User: How does an antibody grip a site made mostly of loops, where glycines and small polar residues leave backbone exposed among scattered aromatic and charged side chains? My target is a Streptomyces peptidase, possibly a single domain of it, and the binder is an antibody Fv.

Target: MKRYPLAPGHGVNLRSGPGTGYSPVKVLPEGVRVPINCEKPGQTITGPYGTTALWDNIADGRYVSDACVNTGSDGYVAVRCS

Starting Fv: VH: QVQLVQSGAEVKKPGSSVKVSCKASGYTYDHRPFSWVRQAPGQGLEYLGYIIMDNGETNYNEKFKGRVTITADKSTSTAYMELSSLRSEDTAVYYCARESYDHSTKTPILVWGQGTMVTVSS VL: DVVMTQSPLSLPVTLGQPASISCRSSQSLVNSYGLTLLNWFQQRPGQSPRRLIYKGSNRASGVPDRFSGSGSGTDFTLKISRVEAEDVGVYYCMQDLQYPLTFGQGTKLEIK

Co-folded model of the target and the binder:
């Protein structure tokens, strides 16, 4: 499975759902490479890679804003979450 | 290259509604905000709100609460802004704007529509 | 709402001379990722706005290097190192830290 680096310069918040209203799980180190199982829209976030509503599921119940993931693409790089 | 083309100028009476369209052509992504901003004659810029076309999420400036509705049609890549209960102070140029991200240069790009003049007079 | 305050509101400048526009926010514009969420826009007469600066100091694509943004926290500055005739227009700061997005009042730059 392809892995993508998190944005440099700051830790990235890992959430239990696709928004900051969901429980924080932990802060992942900058540059950590993560898989993307699926993607779906959630809360709009402004991050290192722009402003987007897209969130990436990186593990069961674990989400990070796509604004913080260097996918190399402005589109979906995985299937849409159900 | 993304272009935003807005509907034509409108003259409206107080108390009526106006619906302005903004059609995106070229390559666009549905998960980035599609935003509306207005500018009264001789005045500054005022944010109205946005829509995310992918899920229909909207966010409105509370100053316009209950009067502004932003919608979209994904099949035509078109966003709409409707303002109801029009007053003379709603006379303004209404702009749409859309952010994208250029991965080759690693930079955000912001594109504006040409503006739509809405005149509210009796 | 975050209040954005610009000064000056009117800025007459001699061609070829530097220009400086200040913007102050009612709260810090630094987000949890350490990004300064401050933008500068230029609106030439009769045109739509154009973004010059994003994230406090990053020049947008196609913007001449005579434009620069600086500052952090609550105090920000747009500088033009040498004003050209094409720079006439109104300049706005805008914050995108929180919604609603809010703009400064504008600074009208004129050649004197």

Model: It has to replace the water around those polar groups while fitting the nonpolar patches between them. All structures and outcomes here are computed, and none has been checked by experiment. H: and L: mark the binder's heavy and light chains, and target residues carry no prefix. Numbering runs sequentially along each chain.

User: What does H:Asp54Ile do in CDR-H2?

Model: Predicted affinity is higher, making this design the incumbent, the best so far and the base for further substitutions. Aspartate touches Pro41, hydrogen-bonds to Tyr76 and forms a salt bridge with Arg80. Isoleucine lies against the same residues, while H:Asp30 gains a hydrogen bond to Tyr76 and H:His31 settles against it. Nonpolar contact here, helped by those neighbours, apparently outweighs the charge pair.

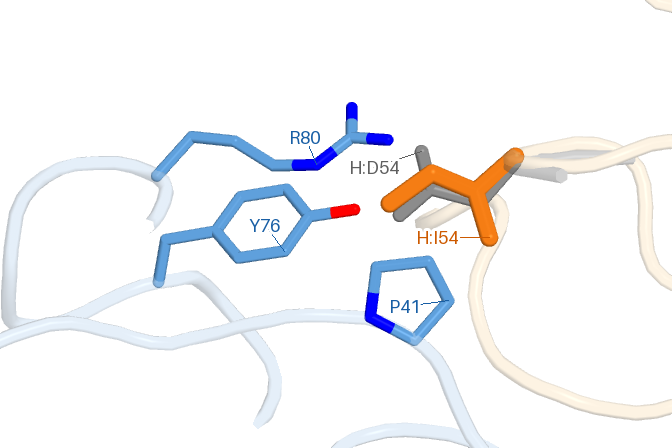
H:Asp54Ile, with the old side chain gray, the new one orange, and target Pro41, Tyr76 and Arg80 blue. Here and below, any dashes link polar atoms that lie close in one sampled model; a bond that most other predictions lack is treated as absent in the text.

User: And H:Tyr101Lys in CDR-H3?

Model: It lowers predicted affinity. Tyrosine rests against Tyr49 and makes a backbone hydrogen bond to Asp74. Lysine only grazes both, and H:Asn55 loses Pro41. A flexible charged chain seems a poor replacement for the ring.

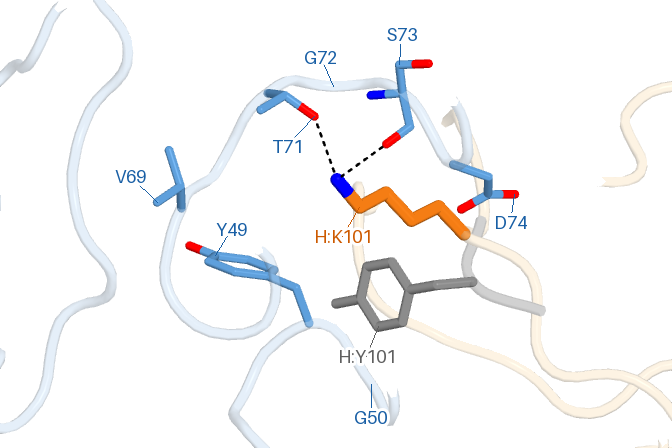
H:Tyr101Lys near target Tyr49 and Asp74.

User: What about H:Glu57Tyr in CDR-H2?

Model: Predicted affinity is about the same, so the incumbent stays. Glutamate skims Gly42, Thr44 and Ala53, and tyrosine finds no lasting partner, although H:Tyr50 gains a hydrogen bond to Thr44. The position looks peripheral.

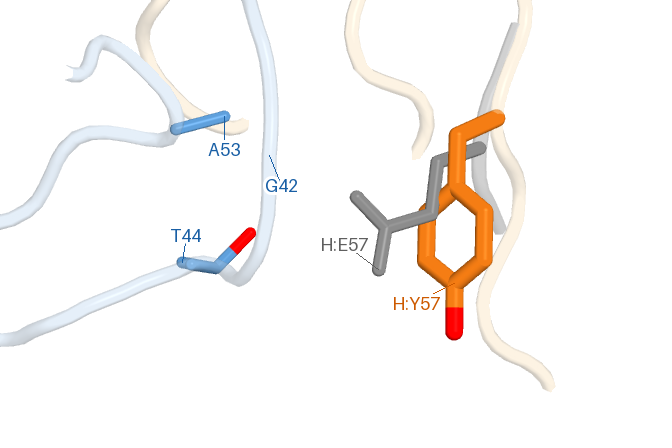
H:Glu57Tyr with target Gly42, Thr44 and Ala53.

User: How does H:Arg32Thr fare in CDR-H1?

Model: Predicted affinity is far lower. Arginine hydrogen-bonds to the backbone of Tyr49 and Thr51, leans on Thr52 and forms a salt bridge with Asp74. Short, neutral threonine presumably cannot span these loops, but this design has no reliable modelled complex to inspect.

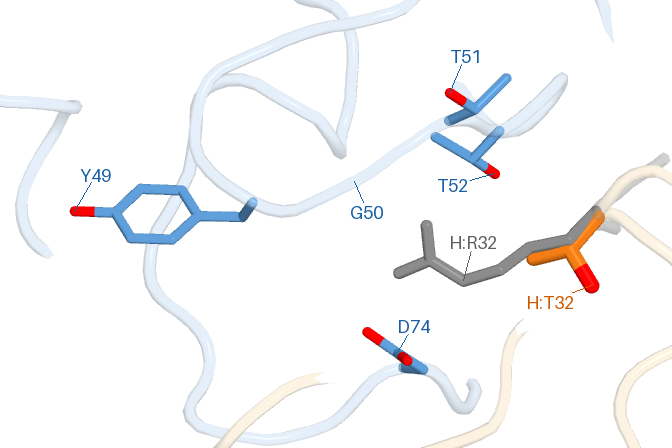
H:Arg32Thr with target Tyr49, Thr51, Thr52 and Asp74.

User: What happens with H:Tyr101Asp?

Model: This design has lower predicted affinity. Aspartate still meets Tyr49, but the backbone bond to Asp74 disappears, as do CDR-H2 contacts with Ala53 and Tyr76 and that of H:Asn55 with Pro41. Repulsion from Asp74 may contribute.

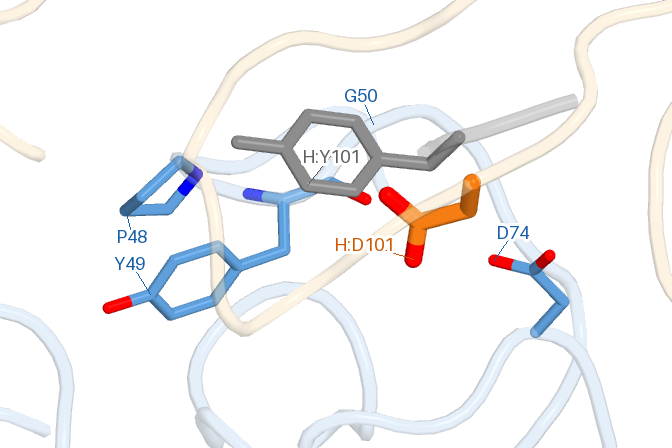
H:Tyr101Asp beside target Pro48, Tyr49 and Asp74.

User: And H:His103Asn, also in CDR-H3?

Model: Predicted affinity comes out lower. Histidine covers Tyr49, Gly72, Ser73 and Asp74 and hydrogen-bonds to the Ser73 backbone. Asparagine holds none of these steadily, suggesting that polar groups alone cannot replace the ring's surface.

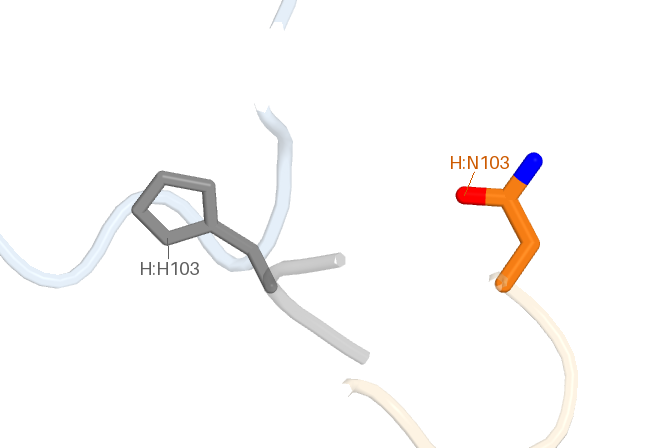
H:His103Asn, with the old binder overlaid on the new pose and no target residue near enough to draw.

User: What does H:Asp30Arg do in CDR-H1?

Model: The charge reversal lowers predicted affinity. Aspartate's hydrogen bond to Tyr76 goes, and arginine makes no stable contact. Neighbouring H:His31 also loses its hold on Thr52 and Tyr76, so aspartate may help position the loop.

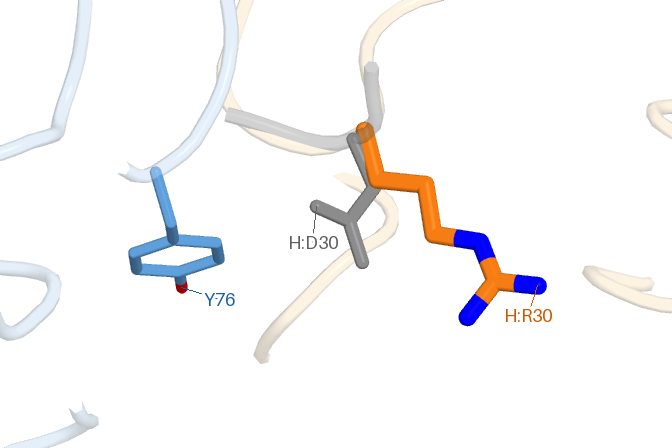
H:Asp30Arg beside target Tyr76.

User: How about H:Arg32Tyr?

Model: Predicted affinity is much lower, with no dependable binding geometry. Tyrosine is large and can donate a hydrogen bond, but it lacks the charge that arginine offers Asp74.

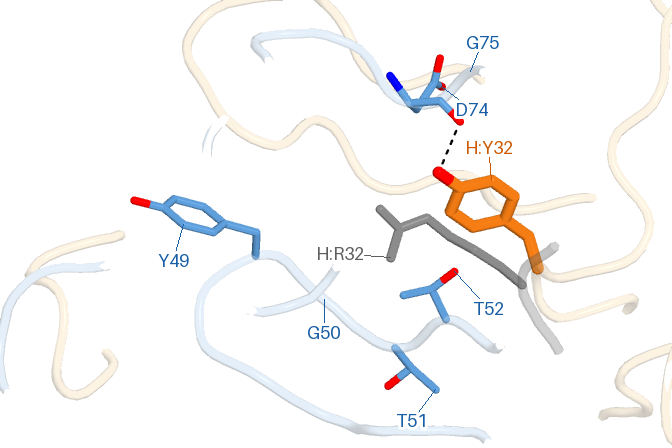
H:Arg32Tyr with target Tyr49, Thr51, Asp74 and Gly75.

User: And H:Arg32Leu?

Model: Again predicted affinity is far lower, and the binder's placement is uncertain. Leucine might mimic arginine's hydrocarbon stem against Thr52, but its side chain cannot bond to the target backbone or Asp74.

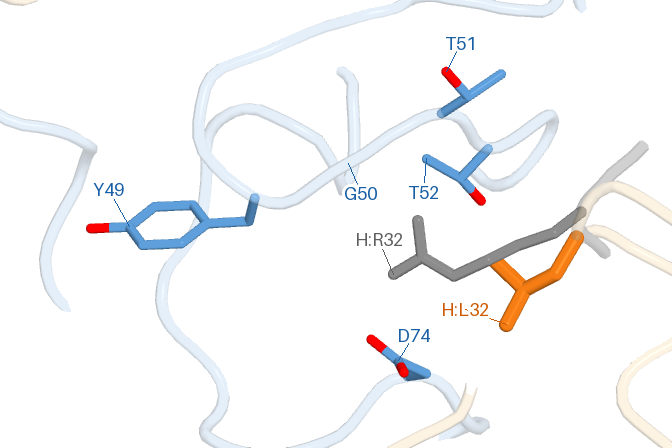
H:Arg32Leu near target Tyr49, Thr52 and Asp74.

User: What of H:Arg32Asn?

Model: It too gives far lower predicted affinity and no trustworthy structure. The amide has hydrogen-bond donors, but probably lacks the reach and charge to link Tyr49 and Thr51 with Asp74.

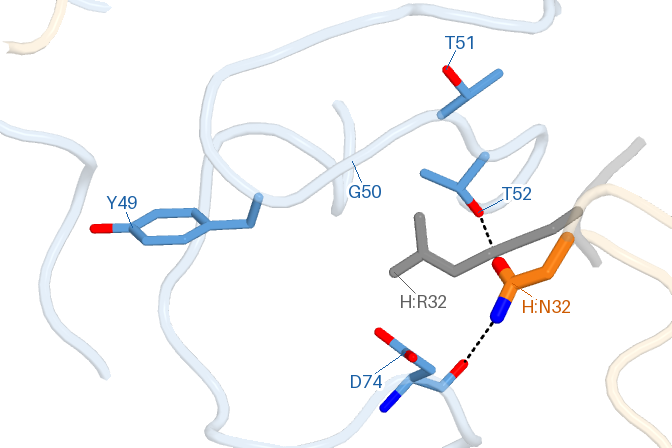
H:Arg32Asn near target Tyr49, Thr51 and Asp74.

User: What follows from H:His103Tyr?

Model: Predicted affinity is higher, and this design becomes the incumbent. Tyrosine gives up the hydrogen bond to Ser73, yet still covers Tyr49 and Gly72 through Asp74, and now reaches Asn70. Broader coverage of this loop seems worth more than that bond.

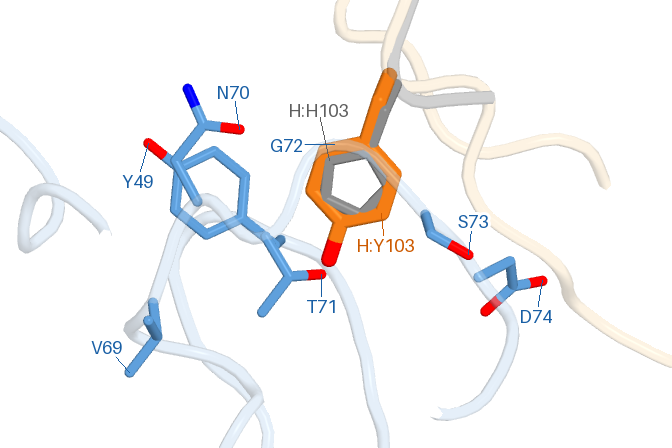
H:His103Tyr with target Tyr49 and the loop from Val69 to Asp74.

User: And H:Ile52Trp in CDR-H2?

Model: The result is far lower predicted affinity. Isoleucine sits against Ala53, whereas the tryptophan design cannot be placed with confidence. The bulky indole plausibly has too little room.

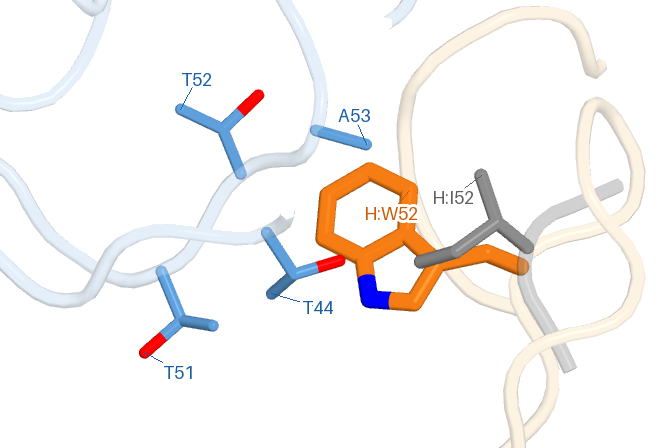
H:Ile52Trp among target Thr44, Thr51, Thr52 and Ala53.

User: What does L:Asp96Ser do in CDR-L3?

Model: It gives higher predicted affinity and joins the incumbent. Both residues merely brush Thr46, so the contacts do not explain the gain. One possibility is that serine costs less to take out of water than a carboxylate.

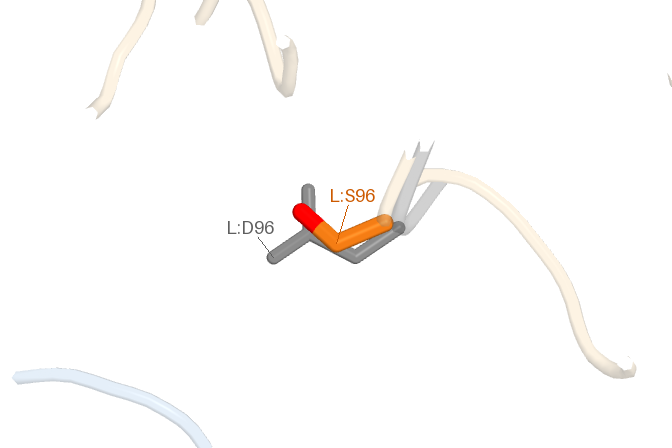
L:Asp96Ser, with no target residue close enough to show.

User: How does H:Pro33Ala fare in CDR-H1?

Model: Predicted affinity is lower. Proline touches Thr51, which alanine does not hold. H:Arg32 gains packing against Thr51 but loses it against Asp74, and H:Glu57 gains a hydrogen bond to Thr44. Proline's rigid ring may help aim the arginine.

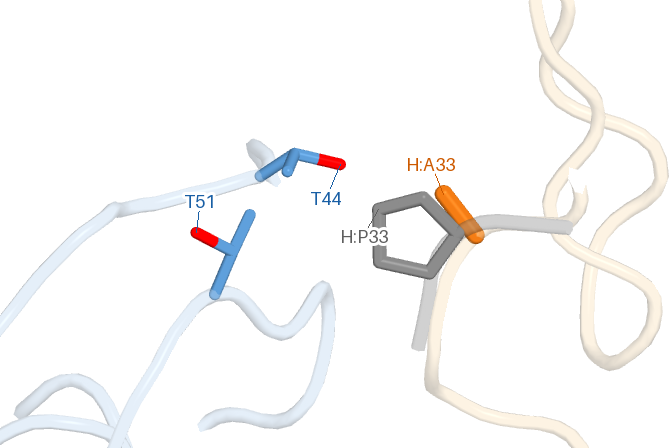
H:Pro33Ala with target Thr44 and Thr51.

User: And H:Tyr50Gln in CDR-H2?

Model: Predicted affinity is essentially unchanged, and the incumbent keeps tyrosine. The ring has only a marginal contact with Thr44 and glutamine has no steady one, so there seems little to lose.

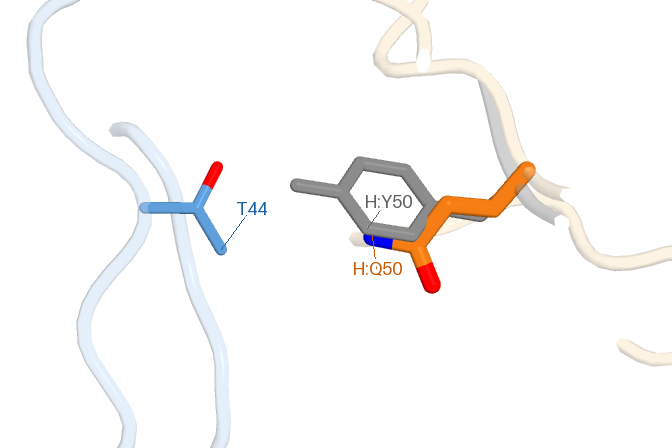
H:Tyr50Gln beside target Thr44.

User: What does H:Tyr101Lys do on the present incumbent?

Model: Here predicted affinity is far lower. Lysine keeps contact with Tyr49 but loses the backbone bond to Asp74. Packing of H:Arg32 against Asp74 and H:Asn55 against Pro41 also goes, suggesting that the disturbance spreads across the interface.

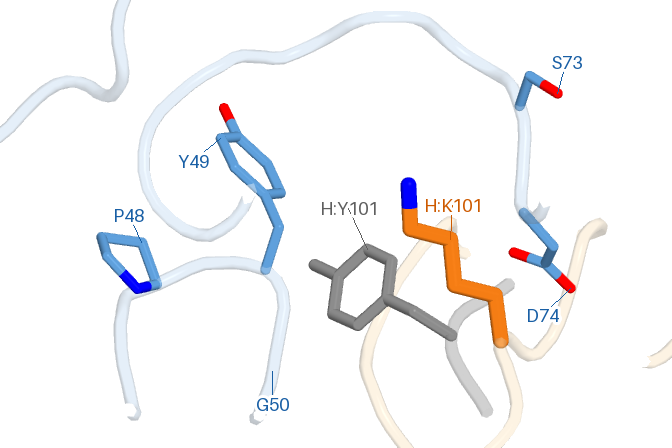
H:Tyr101Lys with target Pro48, Tyr49, Ser73 and Asp74.

User: What about H:Tyr103Ser?

Model: That design's predicted affinity is much lower. Of the surface tyrosine covers, serine reaches only Gly72. New contacts from H:Glu57 to Thr44 and L:Tyr33 to His10 apparently cannot make up for the missing ring.

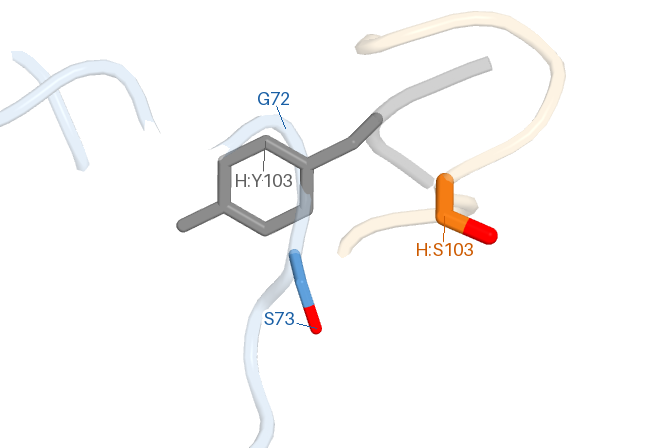
H:Tyr103Ser near target Gly72 and Ser73, with the old binder overlaid on the new pose.

User: And H:Tyr101Phe?

Model: Predicted affinity holds roughly level, so the incumbent stands. Phenylalanine preserves the Tyr49 contact and the backbone bond to Asp74, while H:Lys106 gains contact with Tyr49. Set beside lysine and aspartate, this suggests that the ring matters and its hydroxyl is dispensable.

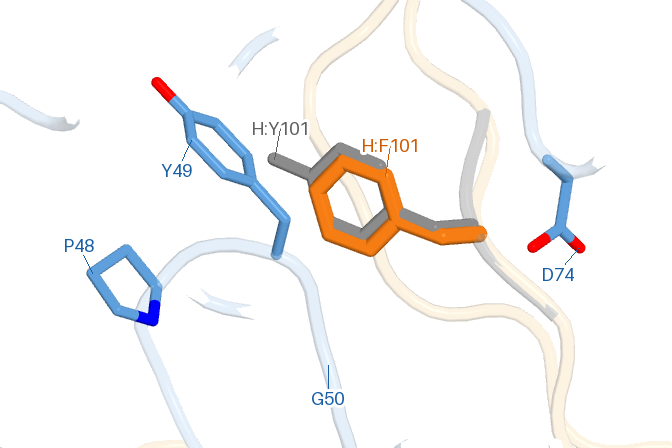
H:Tyr101Phe beside target Pro48, Tyr49 and Asp74.

User: Which design is best overall, and what does this target want?

Model: The design carrying H:Asp54Ile, H:His103Tyr and L:Asp96Ser leads, with far higher predicted affinity than the start.

Its sequence: VH: QVQLVQSGAEVKKPGSSVKVSCKASGYTYDHRPFSWVRQAPGQGLEYLGYIIMINGETNYNEKFKGRVTITADKSTSTAYMELSSLRSEDTAVYYCARESYDYSTKTPILVWGQGTMVTVSS VL: DVVMTQSPLSLPVTLGQPASISCRSSQSLVNSYGLTLLNWFQQRPGQSPRRLIYKGSNRASGVPDRFSGSGSGTDFTLKISRVEAEDVGVYYCMQSLQYPLTFGQGTKLEIK

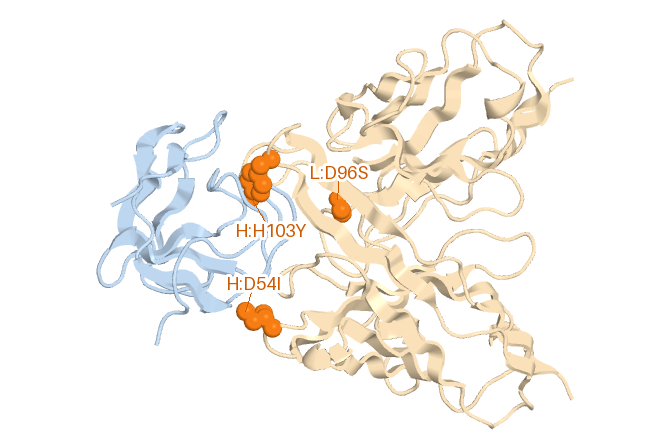
The whole complex, with the target pale blue, the binder pale orange, and H:Asp54Ile, H:His103Tyr and L:Asp96Ser as orange spheres.

The predictions favor an interface built around H:Arg32, whose length and charge link the target backbone to Asp74. Beside it, they favor H:Asp30 bonding to Tyr76 and H:Pro33 against Thr51. H:His31 hydrogen-bonds to Thr52, Ala53 and Asp74, and the light chain covers Ile45 through Pro48, though no substitution tests the residues responsible.

They also favor aromatic rings in CDR-H3: tyrosine or phenylalanine at H:101 against Tyr49, and tyrosine at H:103 along the loop from Asn70 to Asp74. Nonpolar isoleucine suits H:54 beside Pro41 and Tyr76, and neutral serine is preferred to aspartate at L:96. H:50 and H:57 tolerate the substitutions tried. The predictions argue against replacing H:Arg32, putting tryptophan at H:52, reversing the charge at H:30, or trading either CDR-H3 ring for a small or charged side chain.